Researcher: The target is a halobacterial cytotoxic translational repressor from a toxin-antitoxin system, possibly just one domain: MSEEWTWQLRAPAKRTYDDLDEHARSRITDKLDDIVTDRWRDPDDYLEPLTGAPHSKLRIGQFRLGAECDHDDQVLDIYTIERRGGAYKPGDD

The starting binder is a nanobody: QVQLQESGGGLVQAGGSLRLSCAASGNTSSIRIMGWYRQAPGKEREFVAGISRSRSTRYADSVKGRFTISRDNAKNTVYLQMNSLKPEDTAVYYCAVRALISGPNLGSKYYWGQGTQVTVSS

A model of the two together, with the target as the first chain:
């Protein structure tokens, strides 16, 4: 039997999220919904582990989210939301 | 504070089709994922299909290729088109939505309809 994944913005990420405009908030939540609804990919498949970082990274457009999967409860936990600056930098990414 | 009302259930012969509808009311702007679950007598409630606002879909293996989920975001209504019905599809079908719940964290909560009976005769 398939178990359903959910997602959650933890307090630090929620504080950043609440300061975003409506379009940015919707882009983030729409992508998170799609990730946990995708039957063919585990949410872990969207995460990039980084050496020396406290948690993995999840990219949603111009945002990078610090995230970890809790496989026991099947929750994609979001700890941080970081916006890249408005200016594009070559070779960034 | 989301209320759900299912419709479209009934009795149908094996091989037949039914279309279920579920209209949401109340705080509908908080709704993210809409879906269907079912429960046959003596069994646990099981997932059938789900659909996000961007219309990403997910299906239980037992219904893939036979059932199609869709939604009308303007009407806050989710549909389940059920084709090639089998006696083992007999169950109470529950509409379910996951809606945002804001607090120290931002998460979601399930809201459930009262269910609509689907009976497939052999």
């Amino acid at each position: 039997m398939s178990e359903e994944w959910t997602w959650q913005l933890r307090a630090p990420a929620k504080r950043t999220y609440d300061d975003l405009d409506e379009h940015a908030r919707s882009r983030i939540t729409d992508k998170l919904d799609d990730i946990v609804t995708d039957r063919w990919r585990d949410p872990d498949d969207y995460l990039e582990p980084l050496t020396g970082a406290p948690h993995s990274k999840l990219r949603i457009g111009q945002f990078r989210l610090g995230a970890e999967c809790d496989h026991d409860d099947q929750v994609l936990d979001i700890y941080t939301i970081e916006r890249r600056g408005g200016a594009y930098k070559p070779g960034d990414d | 504070q989301v209320q759900l009302q299912e419709s479209g259930g009934g009795l149908v012969q094996a091989g037949g089709s039914l279309r279920l509808s579920c209209a949401a009311s109340g705080n509908t702007s908080s709704i993210r994922i809409m879906g269907w679950y079912r429960q046959a007598p003596g069994k646990e409630r099981e997932f059938v299909a789900g659909i996000s606002r961007s219309r990403s879909t997910r299906y239980a293996d037992s219904v893939k290729g036979r059932f199609t989920i869709s939604r009308d975001n303007a009407k806050n209504t989710v549909y389940l088109q059920m084709n090639s019905l089998k006696p083992e599809d007999t169950a109470v079908y529950y509409c379910a939505v996951r809606a945002l719940i804001s607090g120290p964290n931002l998460g979601s909560k399930y809201y459930w309809g009262q269910g609509t009976q689907v009976t497939v005769s052999s």

How does it sit?

Modeller: Every structure and change in binding here is computed, not measured, and numbering is sequential along each chain. The binder's CDR1 and CDR2 face an acidic helix, with Arg32 forming salt bridges to target Asp30 and Asp33. CDR3 follows the target's strand around Trp7, and binder Leu106 rests against target Trp7, Leu9, Lys14 and Tyr17.

Researcher: Does the R55G/Y59A/S108T variant show enhanced predicted affinity over the start?

Modeller: Yes, enhanced. Binder Tyr59 only grazed target Arg39, and none of the new residues makes a steady contact, so the contacts don't explain the gain. This becomes the current lead.

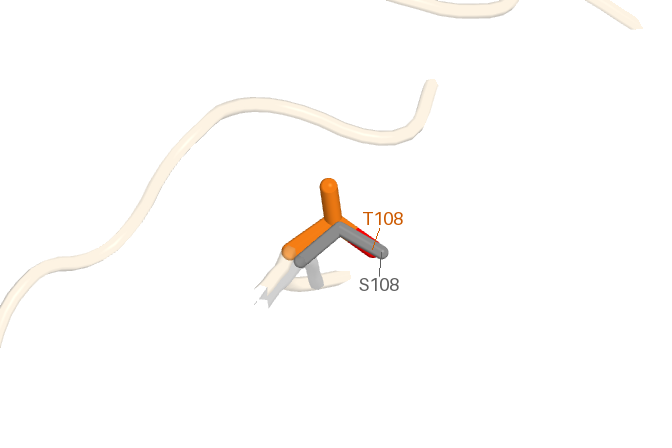
S108T, with no target residue near enough to draw; close-ups show old side chains gray, new ones orange and target residues blue. Each close-up shows one of several predicted models, with close polar atoms joined by dashes; the description keeps to bonds found in a majority of the models.

Researcher: Is predicted binding gained or reduced with S52H/L100M?

Modeller: Neither; it's about the same. The pose shifts, and binder His52 hydrogen-bonds to target Asp33, where serine bonded to Asp34. Met100 only brushes target Trp7, which leucine packed against. Gains and losses may cancel, and the current lead stays.

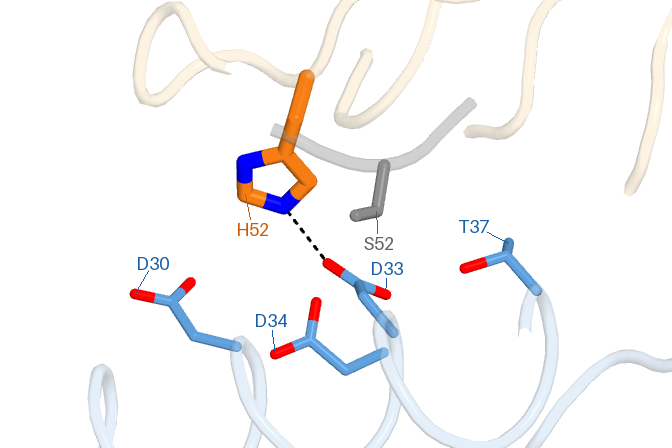
S52H beside target Asp30, Asp33, Asp34 and Thr37.

Researcher: What's the predicted effect of R32Y/S52Y/L100F on binding?

Modeller: Strongly negative, with no reliable pose. Tyrosine cannot reproduce binder Arg32's salt bridges to target Asp30 and Asp33. Three new rings might also crowd the interface, so the blame can't be assigned.

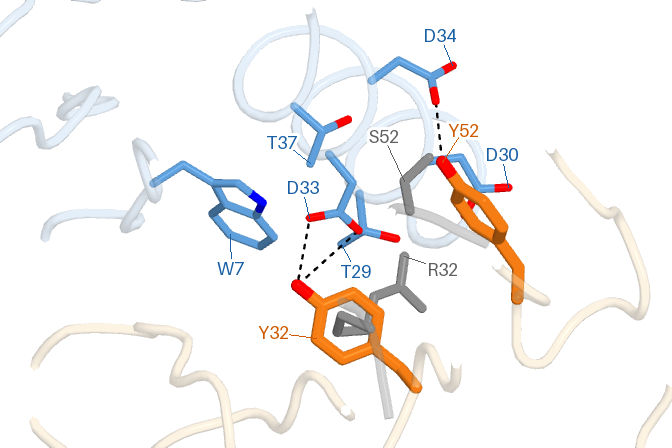
R32Y and S52Y near target Thr29, Asp30, Asp33 and Asp34.

Researcher: Does R32Y/I51A/R98D enhance predicted affinity over the current lead?

Modeller: No, it's greatly diminished, and the placement is uncertain. Binder Ile51 had no steady contact, but Arg32 is lost again, and Arg98, which paired with target Glu4, turns acidic. Stripping positive charge from an interface with so many carboxylates is a plausible cause.

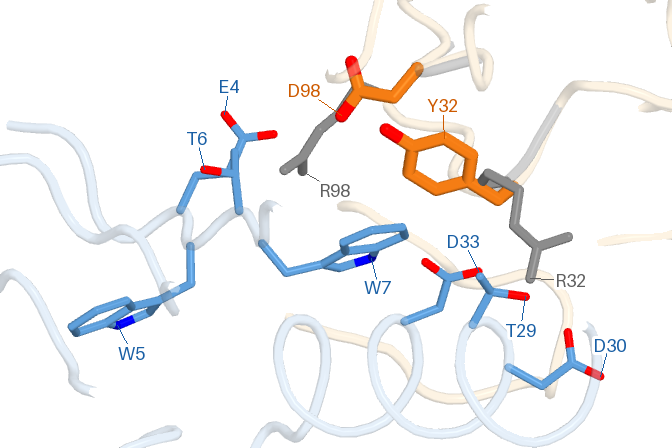
R32Y and R98D laid onto the earlier pose, near target Glu4, Trp5, Asp30 and Asp33.

Researcher: Is modelled binding gained or reduced with N105L/L106S/Y110F?

Modeller: Sharply reduced, without a dependable pose. Binder Asn105 hydrogen-bonded to the backbone of target Ala11, and Tyr110 to target Glu4; neither replacement side chain can do that. Ser106 also offers little to the hydrophobic surface that leucine covered.

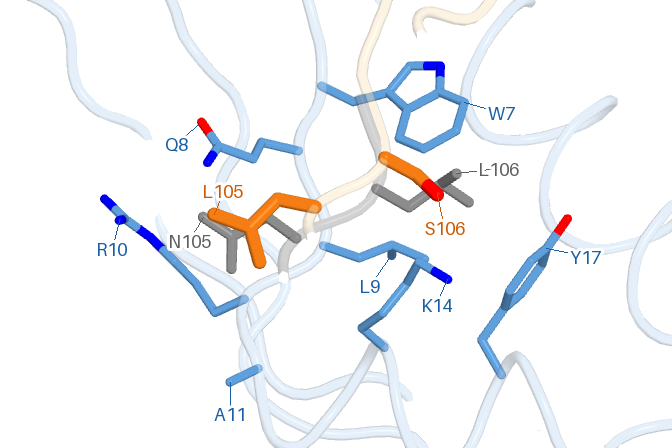
N105L and L106S among target Trp7, Leu9, Ala11, Lys14 and Tyr17.

Researcher: What effect is R53I/L106R expected to have?

Modeller: A very negative one, with no convincing placement. Binder Arg53 only skimmed target Asp30, so position 106 is the likelier culprit. Arginine there would bring a charge against hydrophobic side chains and close to target Lys14.

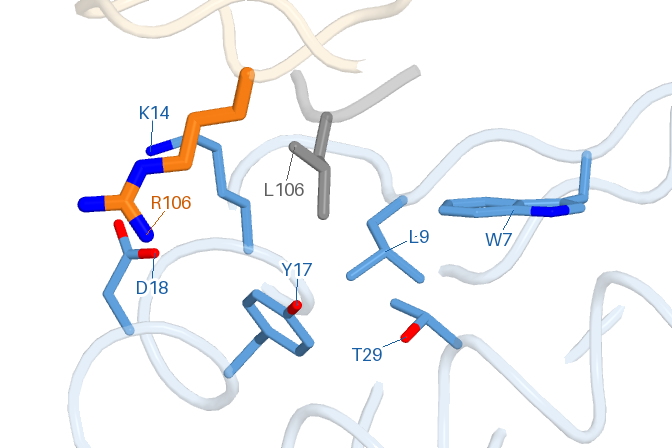
L106R laid onto the earlier pose, near target Trp7, Leu9, Lys14 and Tyr17.

Researcher: Does R58D/L106F show enhanced predicted affinity?

Modeller: No, diminished. Binder Phe106 keeps leucine's partners. Asp58 forms a salt bridge with target Arg39 but gives up arginine's contacts with target Thr37 and Asp38, while binder Ser52 and Ser54 lose their hydrogen bonds to target Asp34. The new charge pair apparently doesn't compensate.

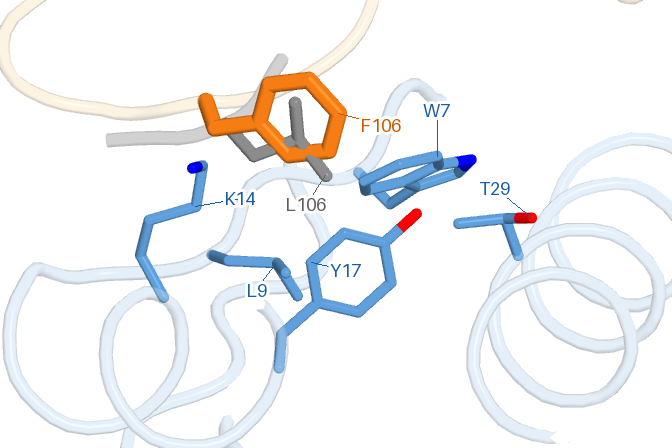
L106F against target Trp7, Leu9, Lys14 and Tyr17.

Researcher: Is predicted binding gained or reduced with S56R/L106I?

Modeller: Greatly reduced. Binder Arg56 trades serine's hydrogen bond to target Thr37 for a salt bridge with Asp34, and Ile106 touches the same residues as leucine. Binder Phe47 leaves target Glu4, but the contacts hardly account for such a drop.

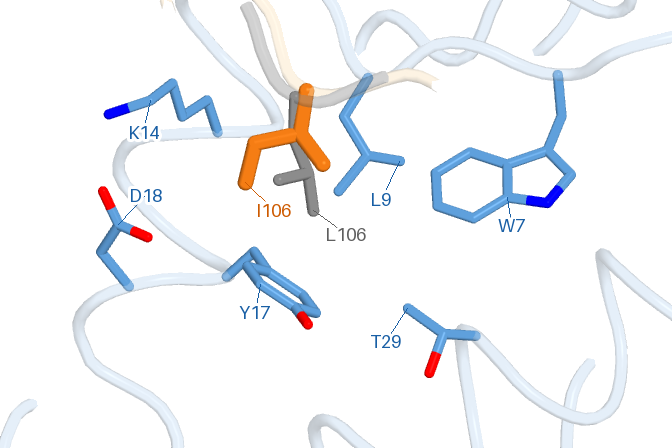
L106I against target Trp7, Leu9, Lys14 and Tyr17.

Researcher: What's the computed effect of I33L/R58N/P104G?

Modeller: Strongly negative, and no pose is trustworthy. Binder Ile33 and Arg58 both lay against target Thr37, so that patch may be disturbed twice over. Pro104 made little contact, but glycine could loosen CDR3.

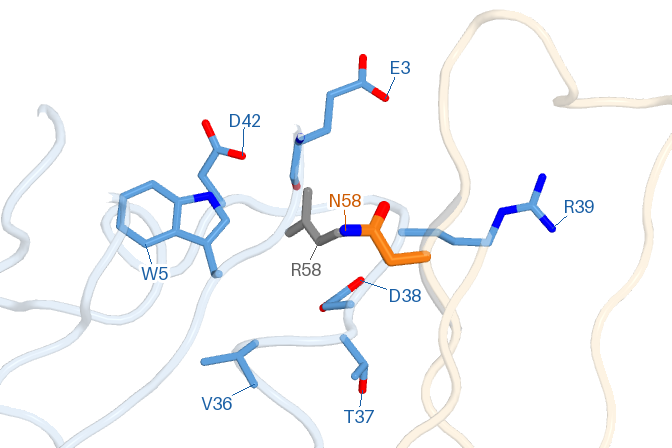
R58N laid onto the earlier pose, near target Thr37, Asp38 and Arg39.

Researcher: Does G103L/Y110W enhance expected affinity?

Modeller: No, it's much diminished, again without a settled pose. Binder Tyr110 loses the hydroxyl that bonded to target Glu4 and becomes bulkier. Gly103 sat lightly against target Lys14, where leucine might not fit or might strain the loop.

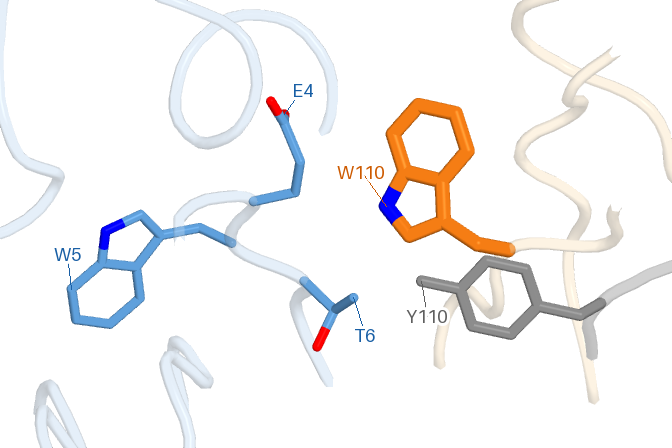
Y110W beside target Glu4, Trp5 and Thr6.

Researcher: Is modelled binding gained or reduced with S52N/S56D?

Modeller: Reduced. The binder's serines hydrogen-bonded to target Asp34 and Thr37; now the pose shifts and neither replacement holds a steady contact. Repulsion between binder Asp56 and target Asp34 may contribute.

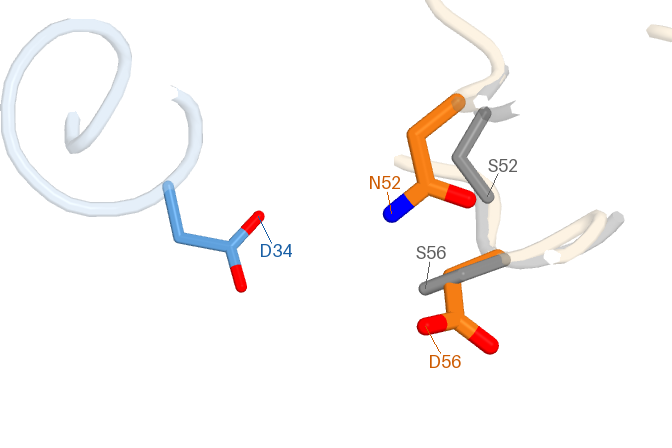
S52N and S56D near target Asp34, with the old binder laid onto the new pose.

Researcher: What's the predicted effect of S52M/S102T?

Modeller: Strongly positive. Binder Met52 gives up serine's hydrogen bond to target Asp34 and packs against Thr37, while binder Arg58 gains a salt bridge with that aspartate. Thr102 merely grazes target Lys14, where serine hydrogen-bonded. The CDR2 rearrangement looks the likelier source, though neither edit appears alone. Both carry forward into the current lead.

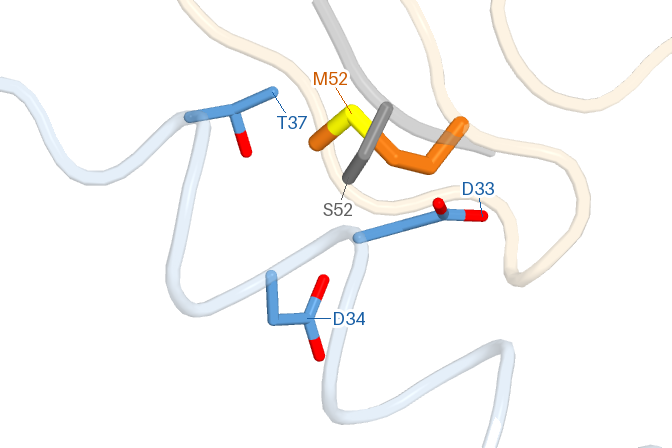
S52M beside target Asp33, Asp34 and Thr37.

Researcher: Does R53S/T108R show enhanced predicted affinity over that lead?

Modeller: No, greatly diminished, with the pose in doubt. Binder Arg53 had only a faint contact with target Asp30, while Thr108 now packs against target Trp7 in the lead. A long, charged side chain may not suit that spot.

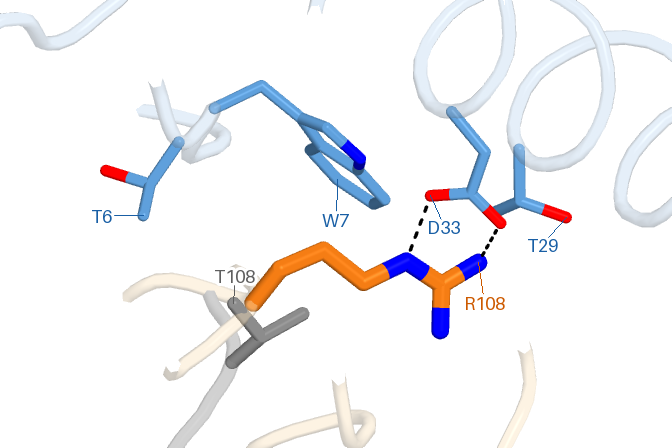
T108R near target Thr6, Trp7, Thr29 and Asp33.

Researcher: Is predicted binding gained or reduced with R98N/G107K?

Modeller: Gained. Binder Asn98 drops the salt bridge to target Glu4 and only brushes Thr6, and binder Tyr110 swaps its Glu4 hydrogen bond for packing on Thr6. Lys107 lies against target Gln8, and Thr108 pairs backbones with target Trp7. Closer pairing along the strand may outweigh the lost bonds. This becomes the current lead.

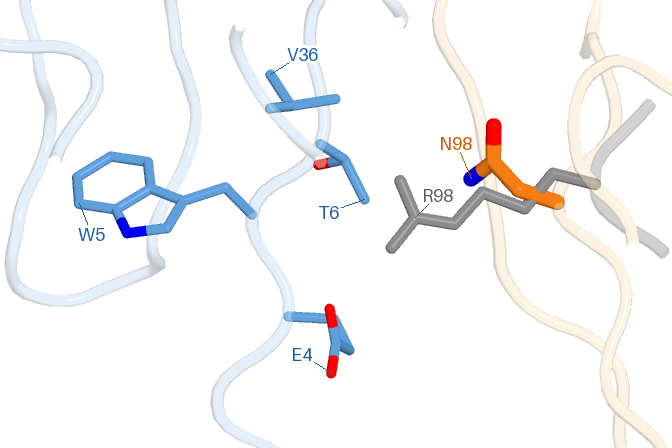
R98N near target Glu4, Trp5 and Thr6.

Researcher: What's the expected effect of P104I/T108D?

Modeller: Strongly negative. Binder Ile104 makes as little contact as proline. Asp108 keeps the backbone pairing with target Trp7 but brings a negative charge near target Asp33, a plausible penalty. Binder Arg58 also loses its hydrogen bonds to the target's backbone.

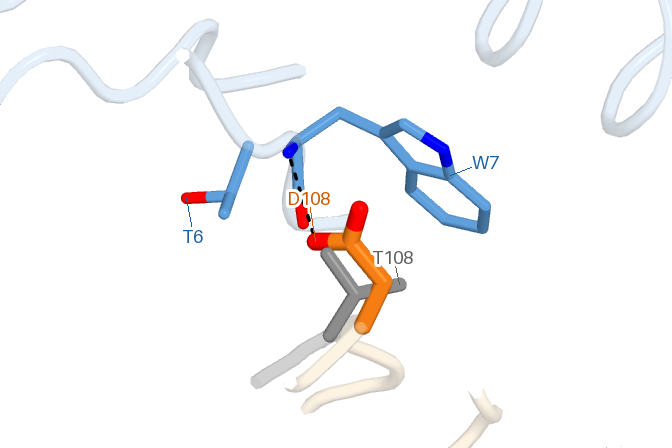
T108D beside target Thr6 and Trp7.

Researcher: Does N105D/L106G enhance predicted affinity?

Modeller: No, it's greatly diminished. Bonds to the backbone of target Ala11 and Leu9 survive, but binder Asp105 loses target Gln8 and Arg10, and Gly106 loses all of leucine's packing. Backbone bonding alone seems insufficient here.

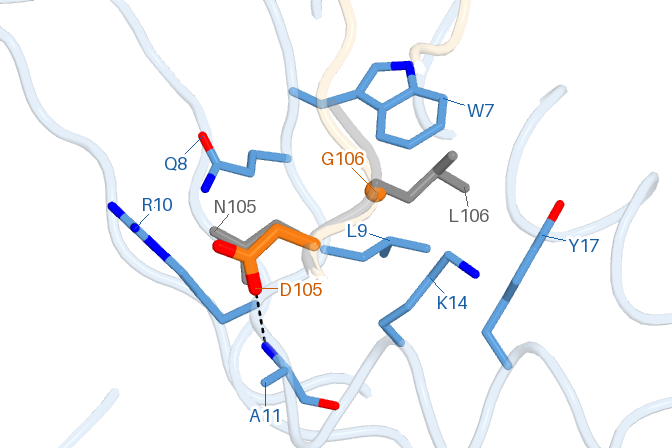
N105D and L106G among target Trp7, Gln8, Leu9, Arg10, Lys14 and Tyr17.

Researcher: Which design is best overall?

Modeller: The one carrying S52M/R55G/Y59A/R98N/S102T/G107K/S108T, with a confidently modelled interface and far better predicted binding than the start: QVQLQESGGGLVQAGGSLRLSCAASGNTSSIRIMGWYRQAPGKEREFVAGIMRSGSTRAADSVKGRFTISRDNAKNTVYLQMNSLKPEDTAVYYCAVNALITGPNLKTKYYWGQGTQVTVSS

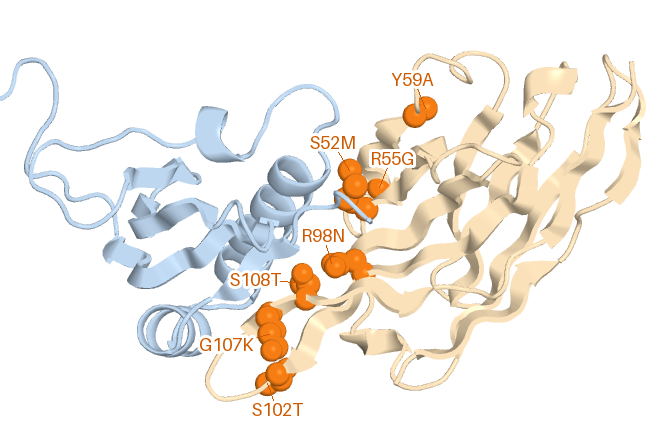
The final complex, with the target pale blue, the binder pale orange and side chains changed from the start as orange spheres.

Researcher: So what does this target want from a binder?

Modeller: The predictions favor a grip on both strand and helix, though the edits came in groups, so individual preferences are inferences.

Along the strand, they favor binder Leu106 against target Trp7, Leu9, Lys14 and Tyr17; every variant replacing it falls behind, even with phenylalanine or isoleucine. Around it, they favor Asn105 hydrogen-bonding to target Gln8 and Ala11, Lys107 against Gln8, a small neutral Thr108 pairing with Trp7, and Tyr110 against Glu4 and Thr6.

On the helix, they favor binder Arg32 and Arg58 pairing with the target's aspartates, and nonpolar Ile33 and Met52 against target Asp33 and Thr37.

They disfavor losing those arginines, charge at binder positions 56, 106 or 108, and aspartate at 98, where neutral asparagine is tolerated. An extra salt bridge is no guarantee: variants adding one at binder 56 or through Asp58 lose predicted affinity, while one giving up Arg98's gains it.